# Editing an antibody Fv against a bacterial pentapeptide repeat-containing protein

A loop lysine, held by both backbone and side-chain contacts, marked the site on the target, a bacterial pentapeptide repeat-containing protein. The binder was an antibody Fv with heavy (HC) and light (LC) chains, each numbered sequentially. All structures and binding effects were computed, and only experiments could confirm them.

Target: MDQADFLDDPIFHHLRNNNVEKFSQEMMRRGKVVLEGANFRGVDFQAFPLDTLFLKACYLRDANLRGCDIRHWDLEGSSIHHARIGGTYFPDDVEPDELMMSHTLGTRIRARLNHRVVVGATRKKPAEGA

Starting binder: VH: QVQLQQSGAELAKPGASVNLSCKASGYTSTRYIMHWVKQRPGQGLEWIGYIILNYNFVSYNQQFKDKATLTADKSSSTAYMQLSRLTYEDSSVYYCARASLTRHNGYFYMDVWGTGTTVTVSS VL: DVLMTQIPLSLPVSLGDQASISCRSSQNSSNSSLLEFLEWYLQKPGQSPKLLIYKASNRASGVPDRFSGSGSGTDFTLKISRVEAEDLGVYYCFQSLAVPYTFGSGTKLEIK

A model of the two together, with the target as the first chain:
């Protein structure tokens, strides 16, 4: 399921084709667009108005995110391997070490608020005898 | 401390146009979306549209596309709404409301509202 | 358009009662993410609306913990565990996912 034509959504195609005008027209009609698990390898986001676009768990290898404000994205499970990230505003729930690891080694990002269980503990069994 | 100051009440005749303003104060270097909301007397809330001030990017409720025109002056932190071809149905309170872009958990909800501008259309 | 149906339209209560307000969206195959863009607002008499709940269950800053939101899919609930006089007014659910963004019809919380 993770291939170049993964999504039929026009927004996905406009991003991959660097078509800012059609992207903007479609976003005006739709409102907020959530794209999950999409392949954005090498995509240039720099010129797009991203405010109402929400990516979740997307593949961002070699993407151009320079100067982009993506504080509203959910980067849990995303990879930013070799992405251009100069001046990028990242979500507050992603630690700098996670960003660096993903950028350098291609690991999947683990967001603090969306992924962490109780620190230093194994998962608790559900209570018996409610 | 963030506040939205809306322009004063408007009295207009059918067929006229009015211009409403919404000035943000207390903001520093924050990108945001400004929404506009209509409320007829004794009625519920109706979303008109929004503008993203940094881009002059606008989105409209289709019912208002030929009624409302949203603009902004980024240098003065002021959003504007022009209502054209006024009818009695346009008599309402009009609110502006800000959605912040500064924090993941604070994004895209209307956390600051203006005091409202009453528009009265009568002959 | 996504229709937001609130039940009840009017909710008379005594102070100290528990209150429960229901909000249901019309189904749309493109709206699977509604949970993240479902909000609750309170408009007290003579005032502008104020945000109470965002992302269906998260209380906004300064909102007392007697308010709680829950729900999934197309069905959402706002609960007030013990109603106080300052809680009176009209409650609106709001979806901010699909244009046009839409409010529910409102639920008036009032004494009696």
């Amino acid at each position: 399921m993770d291939q170049a034509d993964f999504l039929d959504d026009p927004i996905f195609h406009h991003l991959r084709n660097n078509n800012v005008e059609k992207f903007s027209q479609e976003m005006m009609r739709r409102g907020k667009v959530v794209l999950e698990g999409a392949n954005f390898r090498g995509v240039d986001f720099q010129a797009f108005p991203l405010d109402t676009l929400f990516l979740k768990a997307c593949y961002l290898r070699d993407a151009n995110l320079r100067g982009c404000d993506i504080r509203h994205w959910d980067l849990e499970g995303s990879s930013i391997h070799h992405a251009r990230i100069g001046g990028t505003y990242f979500p507050d729930d992603v630690e700098p070490d996670e960003l660096m690891m993903s950028h350098t080694l291609g690991t999947r990002i683990r967001a603090r608020l969306n992924h962490r269980v109780v620190v230093g503990a194994t998962r608790k069994k559900p209570a018996e005898g409610a | 401390q963030v506040q939205l100051q809306q322009s004063g009440a408007e009295l207009a005749k059918p067929g006229a146009s009015v211009n409403l303003s919404c000035k943000a104060s207390g903001y520093t270097s924050t990108r945001y979306i400004m929404h506009w909301v209509k409320q007829r007397p004794g009625q519920g809330l109706e979303w008109i549209g929004y503008i993203i001030l940094n881009y002059n990017f606008v989105s409209y409720n289709q019912q208002f596309k030929d009624k409302a025109t949203l603009t902004a002056d980024k240098s003065s932190s002021t959003a504007y709404m022009q209502l054209s071809r006024l009818t009695y149905e346009d008599s309402s309170v009009y609110y502006c409301a800000r959605a912040s872009l500064t924090r993941h958990n604070g994004y895209f909800y209307m956390d600051v509202w203006g005091t409202g501008t009453t528009v009265t259309v009568s002959s | 358009d996504v229709l937001m149906t609130q039940i009840p339209l009017s909710l008379p209560v005594s102070l100290g009662d528990q209150a429960s307000i229901s909000c249901r969206s019309s189904q749309n195959s493109s709206n699977s993410s509604l949970l993240e863009f479902l909000e609750w607002y309170l408009q007290k008499p003579g005032q502008s609306p104020k945000l109470l709940i965002y992302k269906a269950s998260n209380r906004a800053s300064g909102v007392p913990d007697r308010f709680s939101g829950s729900g999934s899919g197309t069905d959402f609930t706002l609960k007030i565990s013990r109603v106080e006089a300052e809680d009176l007014g009209v409650y609106y659910c709001f979806q901010s996912l699909a244009v046009p963004y839409t409010f529910g019809s409102g639920t008036k919380l009032e004494i009696k």

That lysine, target K32, lay against LC F37, S96 and L97. Each candidate was made from the parent sequence, meaning the best design up to that point.

Candidate 1. If V was changed to M at LC position 99, the binder was predicted to bind far worse. The valine had rested against target R29, R30 and G31, with a backbone hydrogen bond to R30. The variant gave no reliable pose, perhaps because the longer methionine did not fit against this loop.

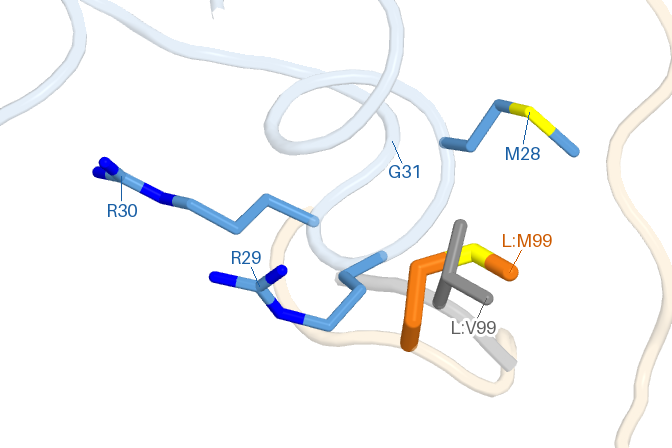
V to M at LC position 99 beside target M28 to G31, with the old side chain gray, the new one orange and target residues blue. In every panel, a dashed line is a polar contact in that particular model; some don't hold up in repeat predictions, and the text doesn't count them.

Candidate 2. With S to N at LC position 33, the predicted association seemed to hold. Serine had only grazed target V34, whereas asparagine settled against it. The added contact brought no clear gain, and the edit was not kept.

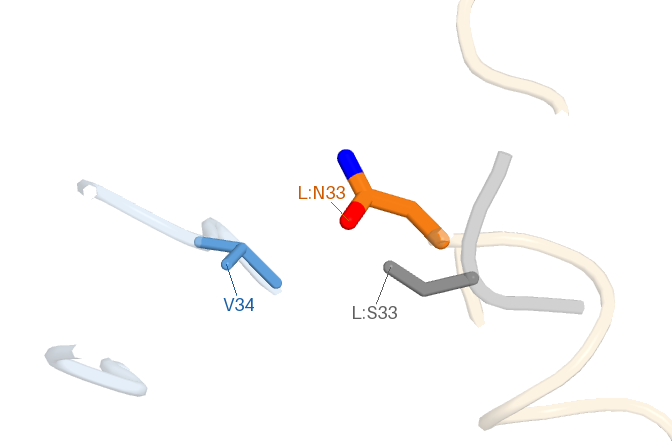
S to N at LC position 33, beside target V34.

Candidate 3. The variant with Y to F at LC position 101 was modelled to engage the target far less strongly than the parent sequence did. Tyrosine had lain against target G31, and without its hydroxyl the binder could not be placed confidently. That contact alone did not explain the loss.

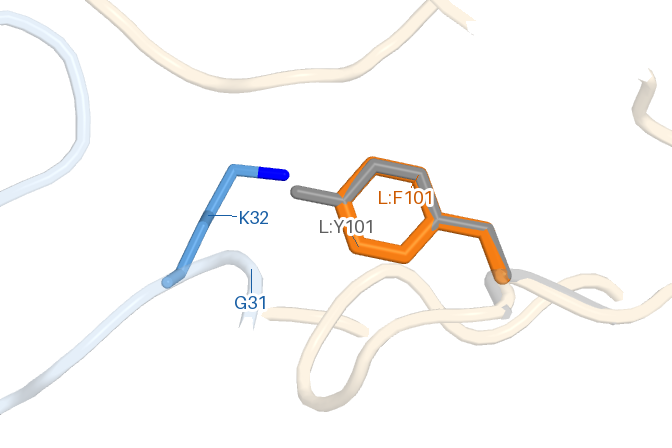
Y to F at LC position 101, overlaid on the parent pose near target G31 and K32.

Candidate 4. S to Y at LC position 33 made the binder bind better in the prediction. Where serine had skimmed target V34, tyrosine covered V34 and K56 and hydrogen-bonded to target E36. Its reach and hydroxyl probably supplied what asparagine could not. Elsewhere, HC L101 gained contact with target H72, and HC F57 left target P49. This became the parent sequence.

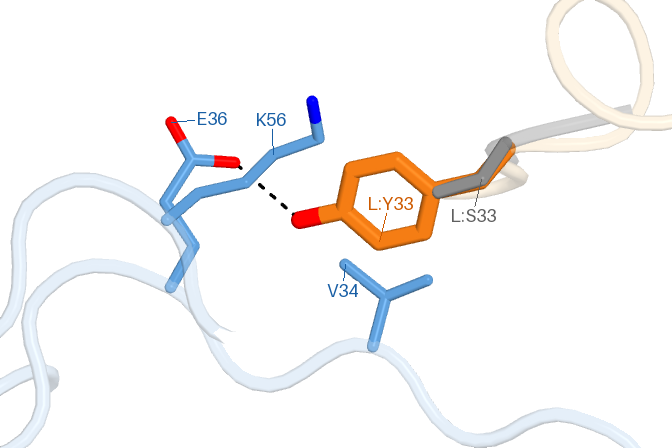
S to Y at LC position 33, with target V34, E36 and K56.

Candidate 5. If F to L at HC position 57 was combined with F to R at LC position 37, predicted binding was far worse. HC F57 had contacted target S24, M27 and M28, while LC F37 had sat against target K32, V34 and F54. No dependable pose emerged. Arginine would put positive charge beside a lysine and nonpolar side chains, but this candidate could not separate the edits.

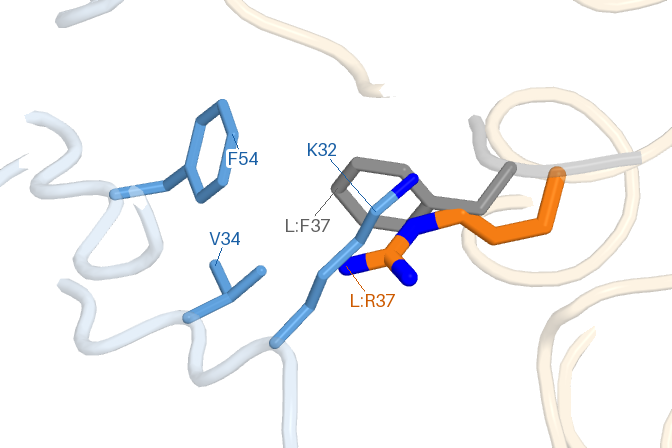
F to R at LC position 37, with target K32, V34 and F54.

Candidate 6. With Y to D at LC position 101, the modelled association seemed to deteriorate. The ring's contact with target G31 gave way to a faint one with K32. The pose shifted, and LC S96 lost a hydrogen bond to target K32, although HC F108 gained contacts with target K32 and F54. Aspartate was probably too short to replace the ring.

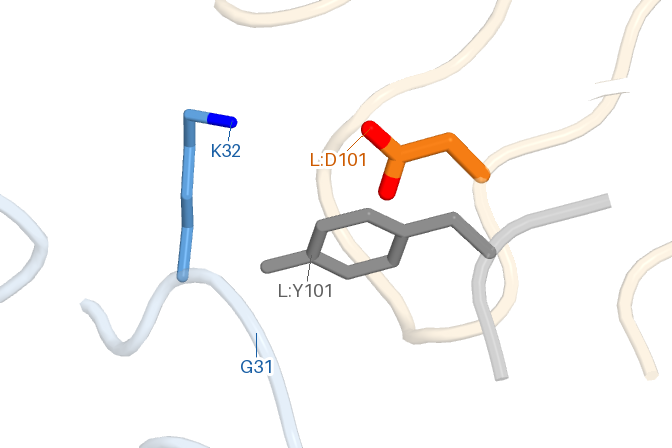
Y to D at LC position 101, near target G31 and K32.

Candidate 7. The variant with V to P at HC position 58 was predicted to engage the target about as strongly as the parent sequence did. Both residues only brushed target M28, suggesting that this side chain contributed little. Valine stayed.

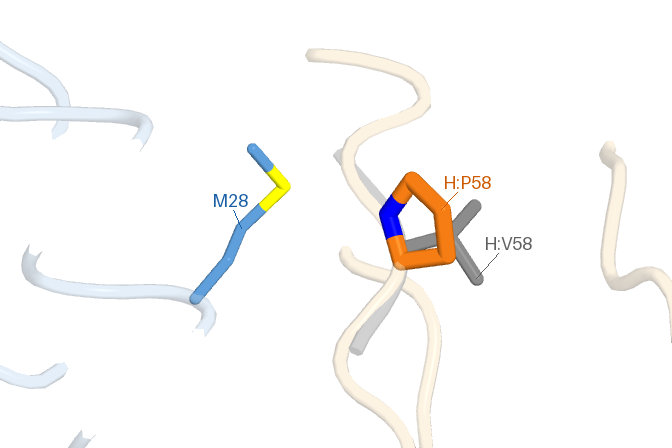
V to P at HC position 58, near target M28.

Candidate 8. L to R at LC position 97 made computed binding far worse. Leucine had lain along target K32, and their backbones had shared a hydrogen bond. The variant found no convincing pose, plausibly because arginine and lysine repel one another.

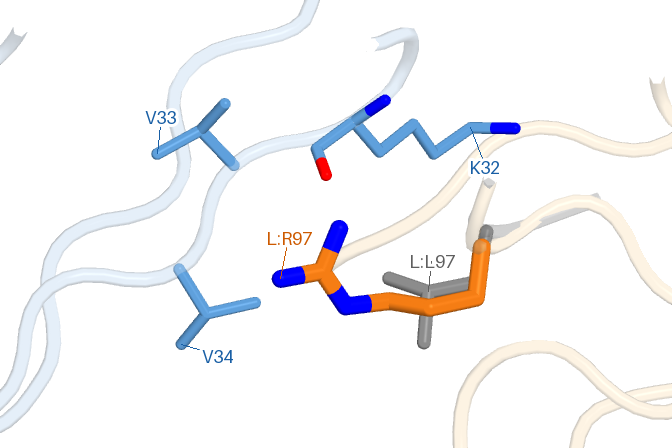
L to R at LC position 97, overlaid on the parent pose beside target K32, V33 and V34.

Candidate 9. If V was changed to I at HC position 58, the binder was expected to bind about equally well. Isoleucine, like valine, hardly reached target M28. The pose moved, bringing HC F57 onto target P49 and costing HC R31 its packing against target D69. The edit was dropped.

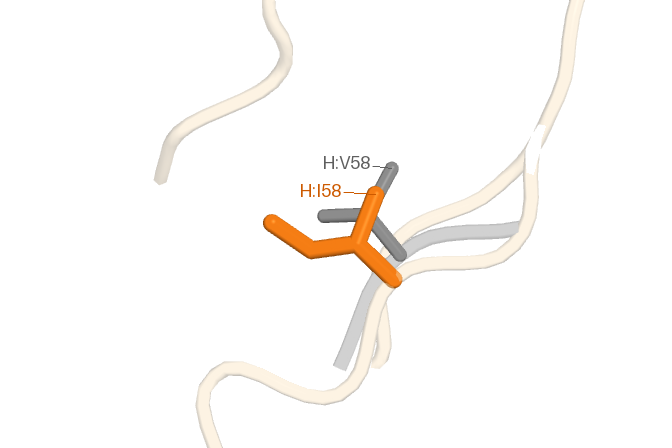
V to I at HC position 58, with no target residue near enough to draw.

Candidate 10. With S to R at HC position 59, the predicted association seemed to deteriorate sharply. Serine had nestled against target M28 and hydrogen-bonded to its backbone. The variant could not be placed reliably, and so close an approach probably left no room for arginine.

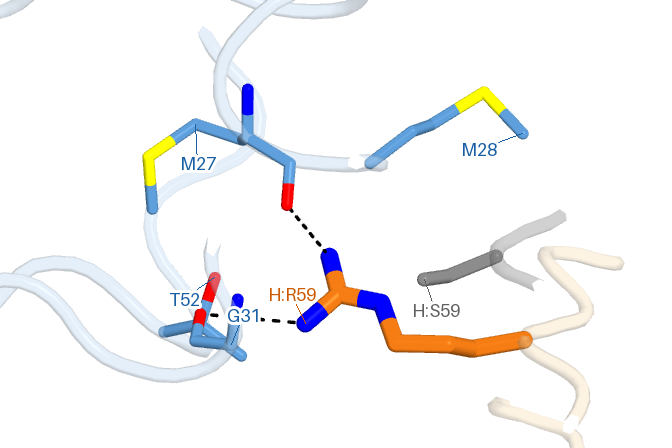
S to R at HC position 59, with target M27, M28, G31 and T52.

Candidate 11. The variant with F to L at HC position 57 was modelled to engage the target more strongly than the parent sequence did, and replaced it. Leucine kept the contacts with target S24 and M28 and exchanged M27 for P49, while HC Y50 and I52 also reached M28. The smaller nonpolar side chain may have let its neighbors close around the target helix. This pointed to the LC arginine as the likely problem in candidate 5.

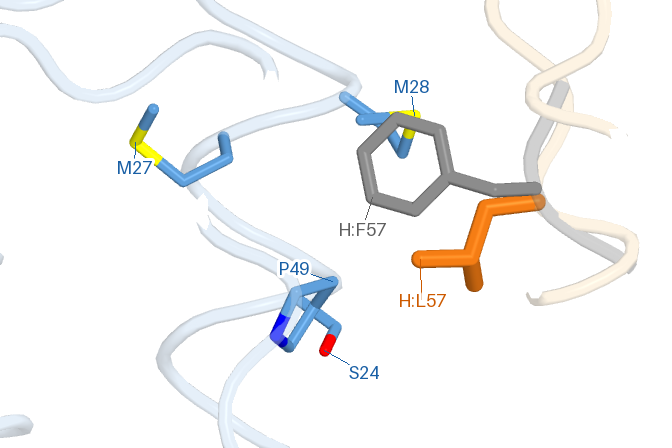
F to L at HC position 57, with target S24, M27, M28 and P49.

Candidate 12. Y to D at LC position 101, repeated in the new parent sequence, made little difference to predicted binding. Aspartate again gave up target G31 and scarcely met K32. LC S96 lost a hydrogen bond to K32, and HC Y50 left target M28. These contacts did not explain why the result was milder than in candidate 6. Tyrosine stayed.

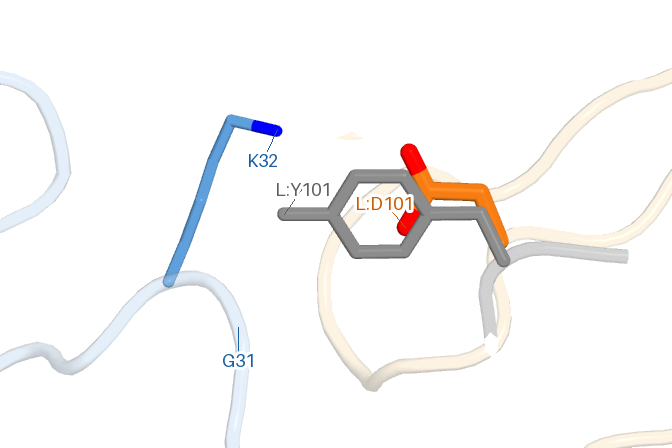
Y to D at LC position 101, beside target G31 and K32.

Candidate 13. If T was changed to Y at HC position 102, the binder was predicted to bind about equally well. Although this position lay in CDR-H3, neither residue made lasting contact with the target, so the ring apparently added nothing. It was not carried forward.

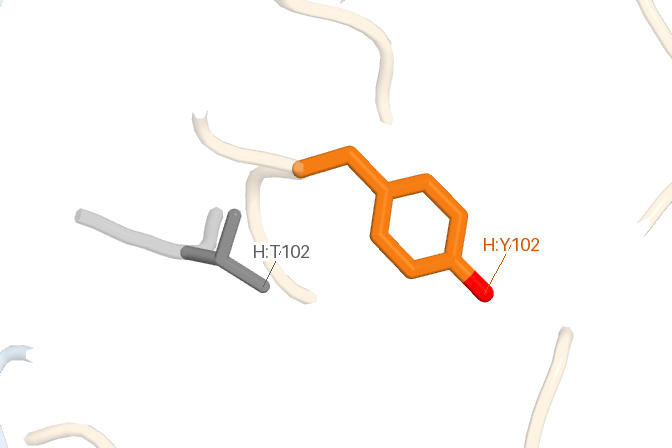
T to Y at HC position 102, with the old binder overlaid on the new pose and no target residue near enough to draw.

Candidate 14. With S to V at HC position 59 and L to Q at HC position 101, the computed association seemed to deteriorate greatly. Valine still touched target M28 but lacked serine's hydrogen bond to its backbone. Glutamine traded leucine's packing against target D69, R71 and H72 for a hydrogen bond to H72. HC Y50 and I52 also lost target M28, and HC L57 lost target S24. Either edit, or both, could have been responsible.

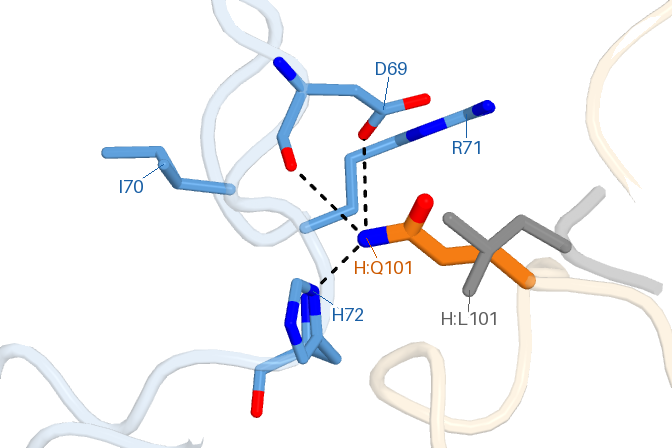
L to Q at HC position 101, with target D69, I70, R71 and H72.

Candidate 15. The variant with E to R at LC position 36 was predicted to engage the target far less strongly than the parent sequence did. Glutamate had formed a salt bridge with target K56. Reversing the charge presumably turned attraction into repulsion, and no trustworthy pose remained.

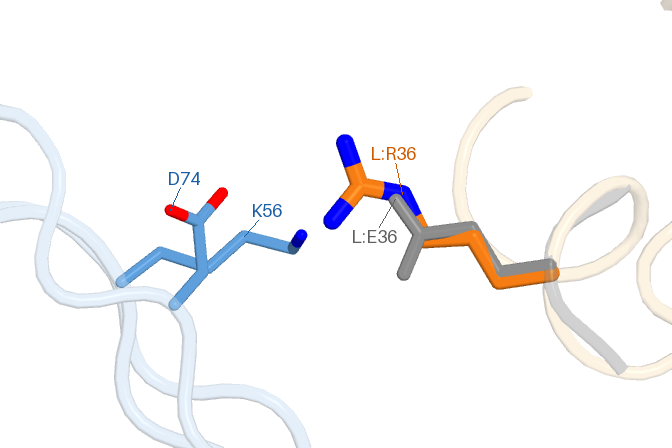
E to R at LC position 36, overlaid on the parent pose near target K56 and D74.

Candidate 16. L to R at LC position 97, repeated in the current parent sequence, again made modelled binding far worse. Leucine's packing and backbone bond with target K32 gave way to an uncertain pose. The improvement at HC position 57 apparently could not offset positive charge beside that lysine.

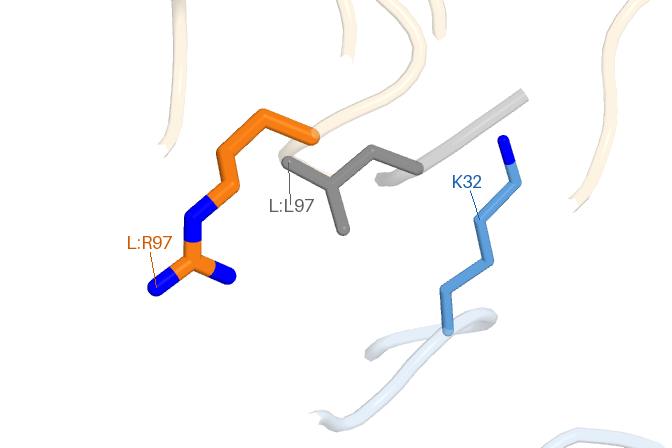
L to R at LC position 97, beside target K32.

Candidate 17. If I to N at HC position 33 was combined with Y to F at LC position 101, the binder was predicted to bind better. At HC position 33, a glancing contact moved from target T52 to D51. Phenylalanine kept tyrosine's contact with target G31, while HC F108 lost target H72. Asparagine may have suited the polar surroundings, but it was never tried alone, and the contacts did not explain the contrast with candidate 3. Both edits were kept.

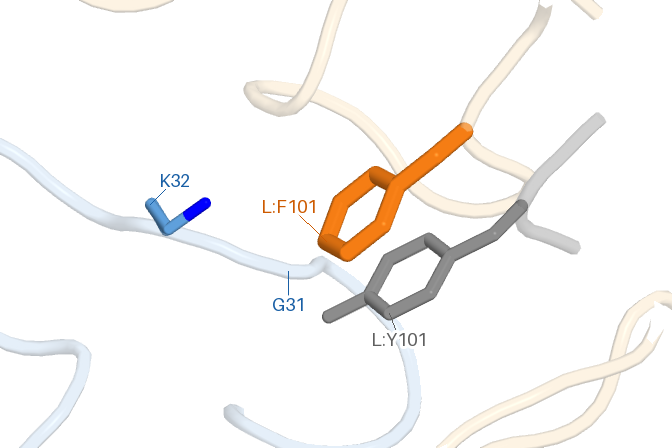
Y to F at LC position 101, with target G31 and K32.

Candidate 17 was the best design overall, with a confidently modelled interface and far better predicted binding than the start. It carried I to N at HC position 33, F to L at HC position 57, S to Y at LC position 33 and Y to F at LC position 101.

Final binder: VH: QVQLQQSGAELAKPGASVNLSCKASGYTSTRYNMHWVKQRPGQGLEWIGYIILNYNLVSYNQQFKDKATLTADKSSSTAYMQLSRLTYEDSSVYYCARASLTRHNGYFYMDVWGTGTTVTVSS VL: DVLMTQIPLSLPVSLGDQASISCRSSQNSSNSYLLEFLEWYLQKPGQSPKLLIYKASNRASGVPDRFSGSGSGTDFTLKISRVEAEDLGVYYCFQSLAVPFTFGSGTKLEIK

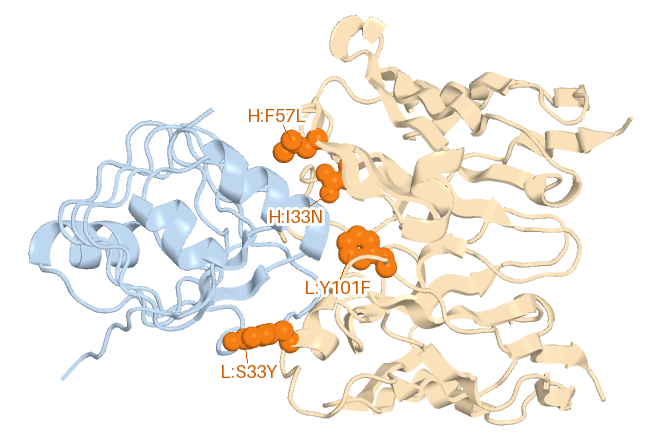
The final complex, with the target pale blue, the binder pale orange and side chains that differ from the start as orange spheres.

The predictions favored uncharged side chains around the target loop at R30 to K32. LC S96, L97 and V99 supplied hydrogen bonds there, and LC F37 spanned target K32, V34 and F54. Beside target K56, they favored the acidic LC E36 and a tyrosine at LC position 33. At target M28, they preferred leucine to phenylalanine at HC position 57, along with the small, hydrogen-bonding HC S59. HC R31 formed salt bridges with target D51 and D69, though it was never varied.

The edits to avoid, by these predictions, were arginine near target K32 or K56, arginine at HC position 59 and methionine at LC position 99. Edits at HC positions 58 and 102 offered little. LC position 101 depended on the rest of the sequence, and phenylalanine there was favored only in the design that also carried HC N33, HC L57 and LC Y33.